The target is a MliC family protein from Paludibaculum: MLLASTLASATDLVVTLPGSKLLSRKVVQYSCDASAVKIGLPAVPFDVEYINGSGNNLATVPILGGLLIFANVSSASGARYAAQQYIWWEAKGSATLYLDSPAQKDKSVCQPVTRK

The starting design is a 93-residue minibinder: SYTLTLEQIPDGLKITFPADQMTPSQLMNILYPLIRFLRAMMRALAYSRPESREEEEEEEEEERRLRRAERRLRRIIAALEEEEEEERRRRAA

A model of the two together, with the target as the first chain:
């Protein structure tokens, strides 16, 4: 049946998140410690984009050559974002990527890069 | 690997997924956080206090747009879950 092939077509999937009047966007460039590549972050400075929607945020983080979208989750301190098994935790001017798994203790600490 | 594209447009934030380069599992891992984000925006609208009829109507329309976007994401996820289930059945046979 040809209809099944059109549903599974190779065209990109496009999603529009409404609420542009409630969104603000901020880009922060980070440089991370030596553990970055092991956990999947780039070895060179990279951009993270924070998208704020009415007090809730998304963060886009490059991991393993792709871009993951993290959603803000509850946190006792700082801002905590989750995507797949990853946690991106922003506190006290730095950010940490770690795996949300008791069996995996890998993490990388990242600092904002000051632009001139 | 894959690259997402994010583009600010008048109707909101447009996200393009290269679905032919992503597994169903990779897609779902991004789509679920987007649903959480949409529901958080709907909660924020529920706590707002519009000061005019025009403002109230705009918020009602925005809430309808958010609900439609969530329903679409959930339909996509359901299709992806069925695709994974069919693949598991084929491999078990």

The site is mostly strands. The binder's second strand pairs with the backbone of target L13, V15 and L17. Its first helix covers target L17, L58, I69 and A71, its second helix runs past target L13, V15 and P18, and its N-terminal loop lies along target G65 to I69. All structures and changes in binding here are computed, not measured.

## Mutant 1: I15->L and A19->E

The predicted effect of I15->L with A19->E on binding is detrimental. On the binder's second strand, L15 keeps the backbone hydrogen bond to target V15 and the contact with L17, but loses target I69. Binder E19, in a loop, gains a backbone bond to target T11. Isoleucine's shape may suit this strand better, though the replacements are not tested separately.

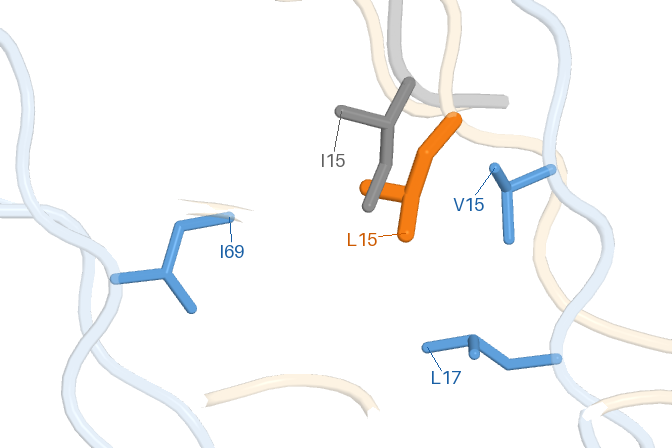
I15->L beside target V15, L17 and I69, with the old side chain gray, the new one orange and target residues blue. In every panel, a dashed line is a polar contact in that particular model; some don't hold up in repeat predictions, and the text doesn't count them.

## Mutant 2: I15->F and L34->Q

What happens with I15->F and L34->Q is that predicted binding drops sharply. Binder I15 and first-helix L34 both rest against target L17 and I69, and the mutant cannot be placed reliably. A bulky ring and a polar amide may be a poor match for that shared hydrophobic patch.

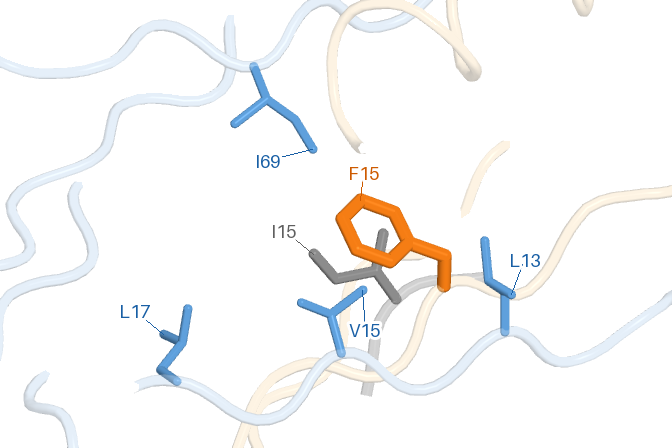
I15->F with target L13, V15, L17 and I69.

## Mutant 3: L6->F and L38->F

With L6->F and L38->F, the modelled complex seems more loosely bound. On the binder's first strand, F6 keeps target T60 and adds I51. On its first helix, F38 keeps target L17 and adds P18. These added contacts do not explain the loss.

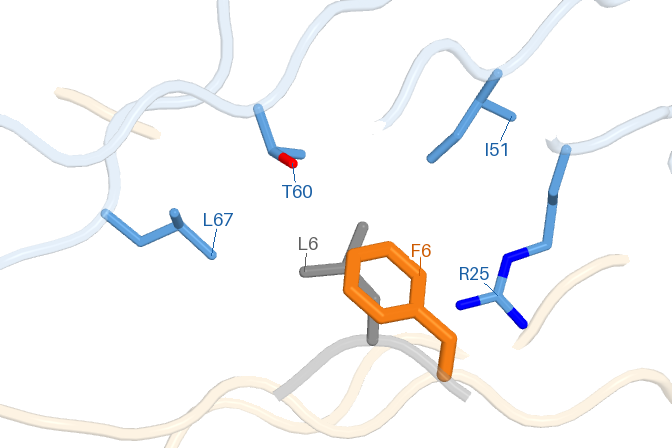
L6->F with target R25, I51, T60 and L67.

## Mutant 4: R72->E and L73->R

The way I see it, R72->E with L73->R is a large loss for predicted binding. On the binder's second helix, R72 hydrogen-bonds to the backbone of target V14, and L73 touches target V15. The mutant has no dependable pose. Glutamate cannot donate that bond and arginine brings charge to a nonpolar contact, so either could be responsible.

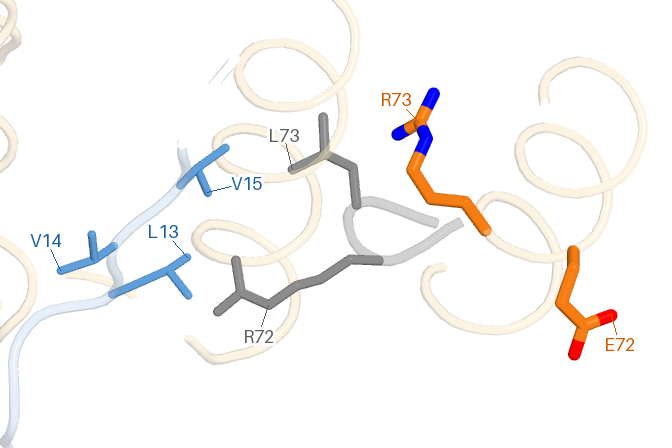
R72->E and L73->R laid onto the earlier design's pose, with target L13, V14 and V15.

## Mutant 5: L66->K

The L66->K change seems to hurt predicted binding badly. Binder L66, on the second helix, sits against target P18, and with lysine the binder's placement becomes uncertain. I infer that the proline ring needs a nonpolar partner here, or that the leucine supports the binder's own fold.

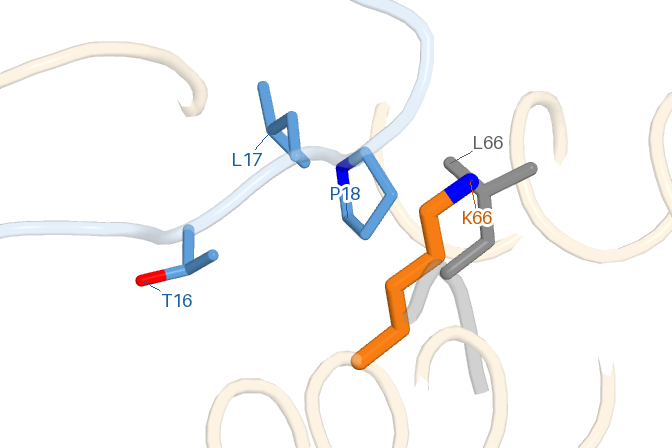
L66->K with target T16, L17 and P18.

## Mutant 6: G12->F and E62->T

The sequence containing G12->F and E62->T is predicted to bind more loosely. The binder's loop residue G12 only grazes the target around T16 to P18, while second-helix E62 hydrogen-bonds to the backbone of target G19. No reliable pose emerges. The loop may need glycine's flexibility, or threonine may be too short to keep the bond.

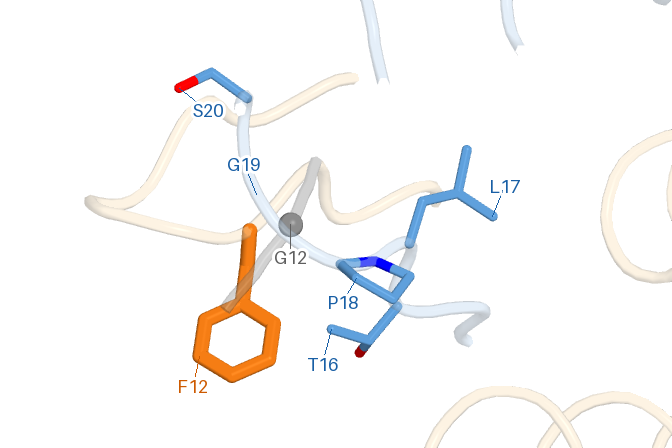
G12->F with target T16, L17, P18, G19 and S20.

## Mutant 7: F37->Y

The predicted effect of F37->Y is strongly favorable, and this mutant replaces the start as the running best. The ring, on the binder's first helix, stays against target L17, N56 and L58 but leaves N57. Elsewhere, binder Y2 reaches target L67, binder Q8 meets target L23, and binder D11 gains a backbone bond to target G19. The new hydroxyl shows no hydrogen bond to the target, so I suspect it suits the polar rim of the patch and shifts how the binder sits.

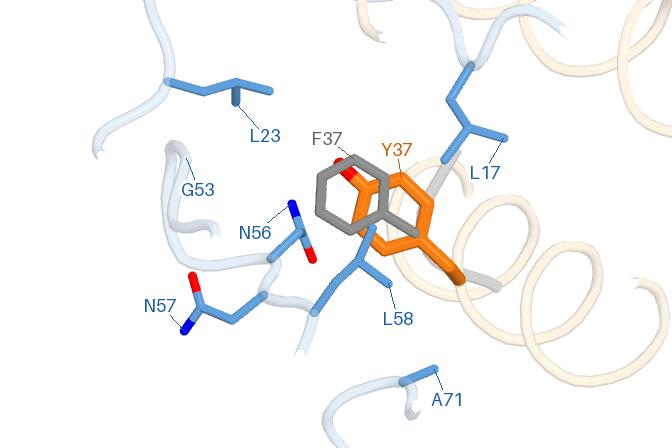
F37->Y with target L17, L23, N56, N57 and L58.

## Mutant 8: P33->V and R65->E

What happens with P33->V and R65->E is that predicted binding goes up, and both are carried forward. Binder P33 touches target A83, whereas V33 also reaches I69, F70 and A71. On the second helix, binder E65 keeps arginine's contact with target P18. Backbone bonds from binder D11 and G12 to target G19 are lost. Broader packing and removing a proline from the first helix are plausible causes, but valine's share is not isolated.

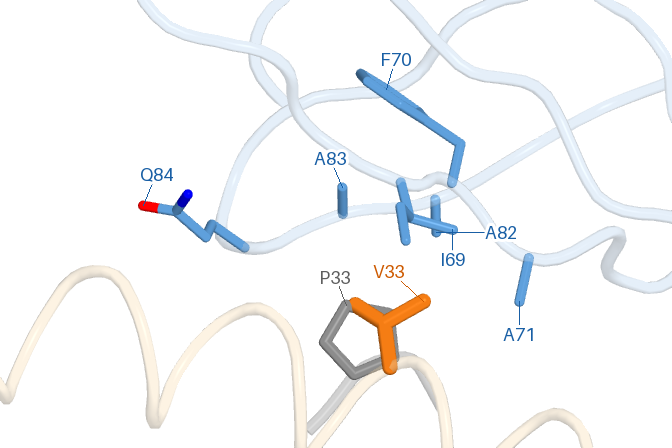
P33->V with target I69, F70, A71 and A83.

## Mutant 9: L73->F

With L73->F, the modelled complex seems far more loosely bound than the running best. The binder's second-helix leucine contacts target V15, and phenylalanine leaves no trustworthy pose. Since the mutant carrying arginine here also fares badly, the position probably needs both nonpolar character and modest size.

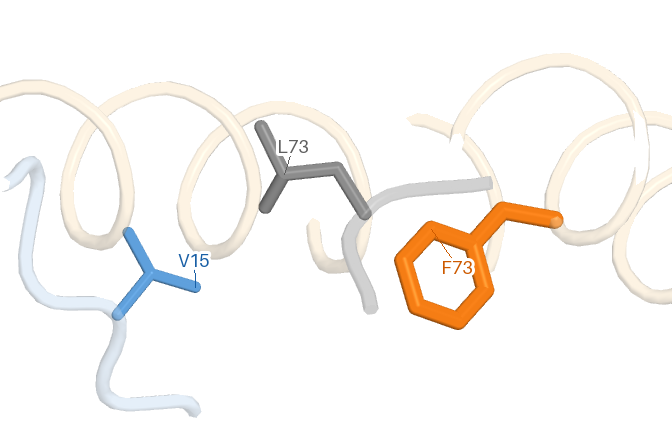
L73->F laid onto the earlier design's pose, with target V15.

## Mutant 10: F17->D and D20->L

As I read it, F17->D with D20->L is a major loss for predicted binding. Binder F17, on the second strand, meets target L13 through both backbone pairing and packing. The binder's loop residue D20 touches target A10 and lies near the similarly charged D12. The mutant's pose is unresolved. Any relief from that repulsion is probably outweighed by swapping a hydrophobic ring for a charge.

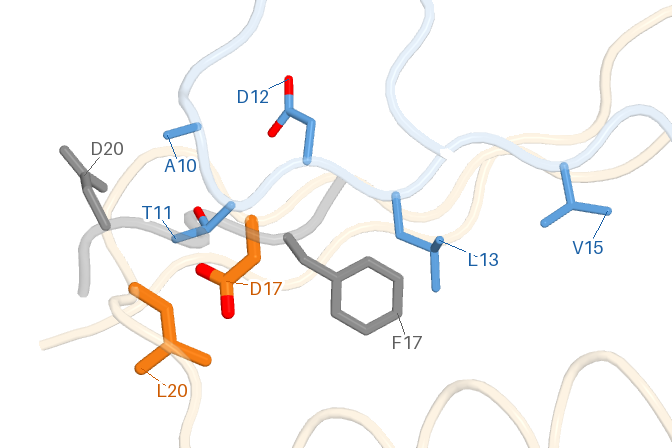
F17->D and D20->L with target A10, T11, D12, L13 and V15.

## Mutant 11: A19->H and Y37->L

The A19->H and Y37->L changes seem to hurt greatly in the prediction. Binder H19 now contacts target D12. Binder L37 keeps target L58 and finds L23, but gives up L17 and N56, and the binder's N-terminus loses target G65 and G66. Leucine may be unable to span the surface that an aromatic ring covers, though histidine could contribute.

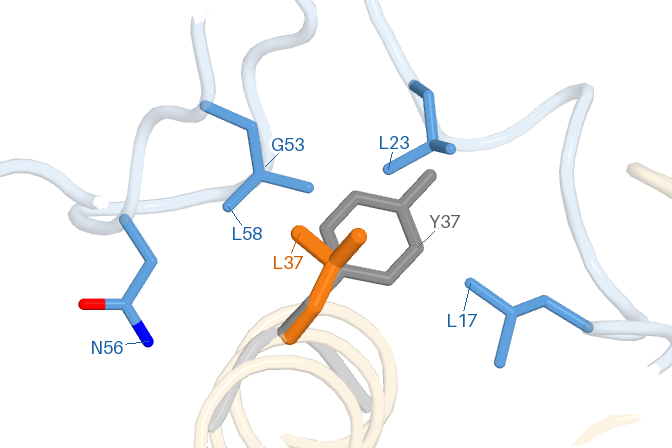
Y37->L with target L17, L23, N56 and L58, the old binder laid onto the new pose.

## Mutant 12: Y2->D and R72->K

The sequence containing Y2->D and R72->K is expected to bind more loosely. In the N-terminal loop, binder Y2 lies against target G66 and L67 and hydrogen-bonds to the backbone at G65 and L67. Binder R72 bonds to the backbone of target V14. Neither replacement holds a lasting contact with the target, which likely accounts for the decline.

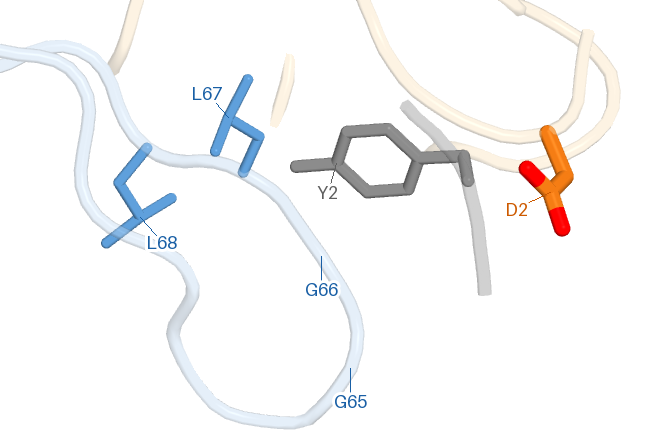
Y2->D with target G65, G66, L67 and L68.

## Mutant 13: Y2->W and L4->I

The computed effect of Y2->W with L4->I is strongly detrimental. Binder W2 trades tyrosine's bonds and packing for a contact with target L68. In the same loop, binder I4 only brushes target L67 and I69, where leucine sits firmly. Both replacements are hydrophobic, so shape appears to matter in this loop.

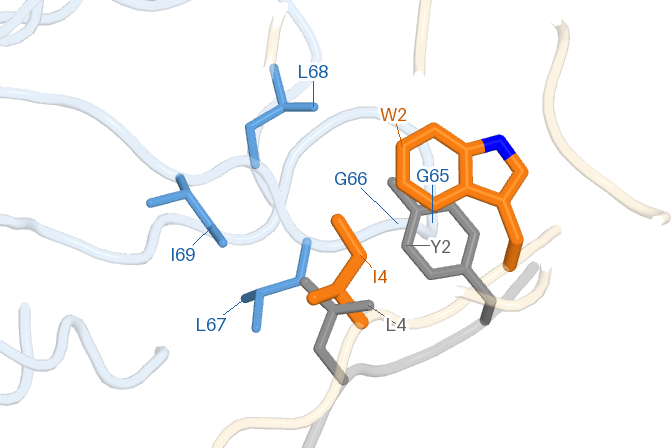
Y2->W and L4->I with target G65 through I69.

## Mutant 14: D11->E and I30->Q

What happens with D11->E and I30->Q is that predicted binding rises, and both join the running best. The binder's loop residue 11 stays at the fringe of target T16 to P18. On the first helix, binder Q30 keeps isoleucine's contact with target I69, adds L68 and hydrogen-bonds to the I69 backbone. Binder R72 loses its bond to target V14. An amide can satisfy an exposed backbone group as isoleucine cannot, a plausible explanation, although E11 may contribute.

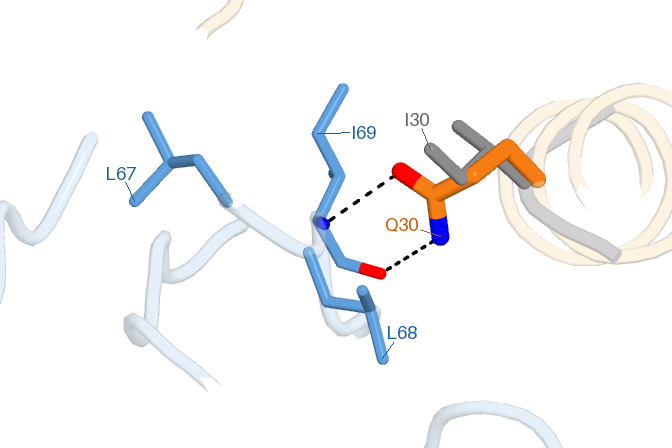
I30->Q with target L67, L68 and I69.

## Mutant 15: F17->A and L34->W

With F17->A and L34->W, the predicted complex seems much more loosely bound. Binder A17 keeps the backbone bond to target L13 but loses the ring's packing against L13 and I69. Binder W34 keeps target L17 and reaches L13 and V15, but it too leaves I69. Added bulk on the helix apparently cannot replace bulk removed from the strand.

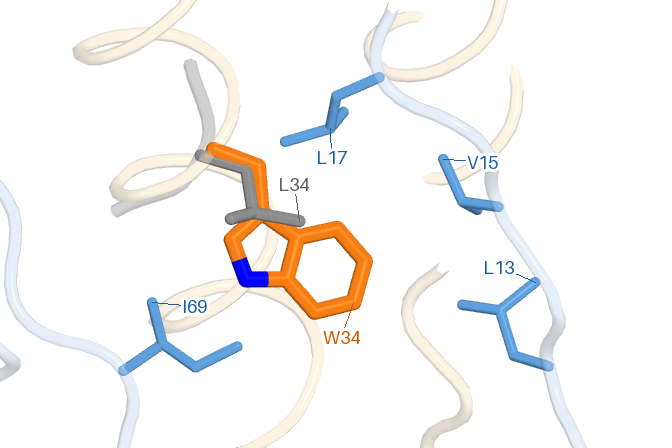
L34->W with target L13, V15, L17 and I69.

## Mutant 16: L38->M

The way I see it, L38->M is a non-event for predicted binding, and the running best keeps leucine. Either side chain on the binder's first helix contacts target L17, which fits their similar size and nonpolar character.

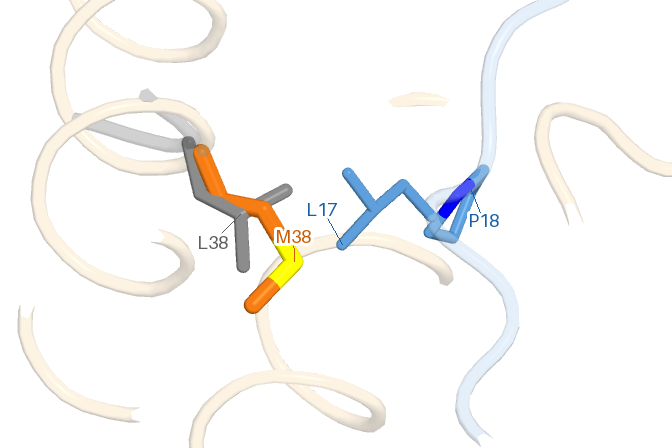
L38->M with target L17 and P18.

## What the predictions favor

The best design overall carries D11->E, I30->Q, P33->V, F37->Y and R65->E. It is predicted to bind far better than the start, with a confidently modelled interface.

Its sequence is: SYTLTLEQIPEGLKITFPADQMTPSQLMNQLYVLIRYLRAMMRALAYSRPESREEEEEEEEEERELRRAERRLRRIIAALEEEEEEERRRRAA

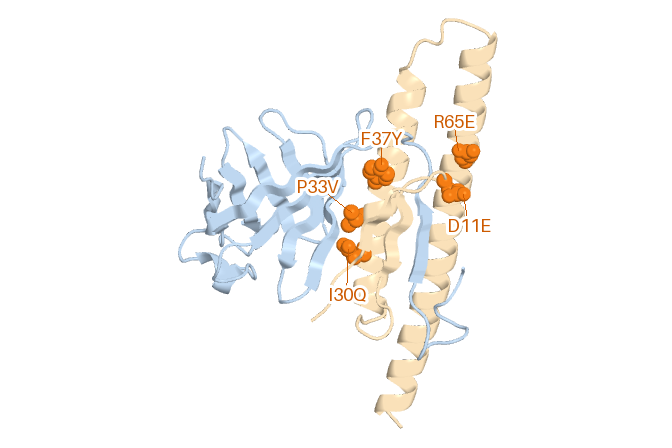
The final complex, with the target pale blue, the binder pale orange and side chains that differ from the start as orange spheres.

The predictions favor a binder strand paired with target L13, V15 and L17, backed by well-fitted hydrophobic side chains. Binder I15, F17 and L34 together cover target L13, L17 and I69. Tyrosine at binder position 37 is the clearest single gain, while position 38 takes leucine or methionine. Binder Q30 and V33 extend the interface around target I69, though each arrives with a second replacement.

At the edges, the models favor keeping binder Y2 and L4 along target G65 to I69, binder L66 against target P18, and binder L73 against target V15. They argue against lysine at binder position 66 and phenylalanine at 73. On the weaker evidence of paired replacements, they also disfavor removing the binder's rings at 2, 17 or 37, reshaping its N-terminal loop residues, and putting larger aromatics at 6, 12, 15, 34 or 38.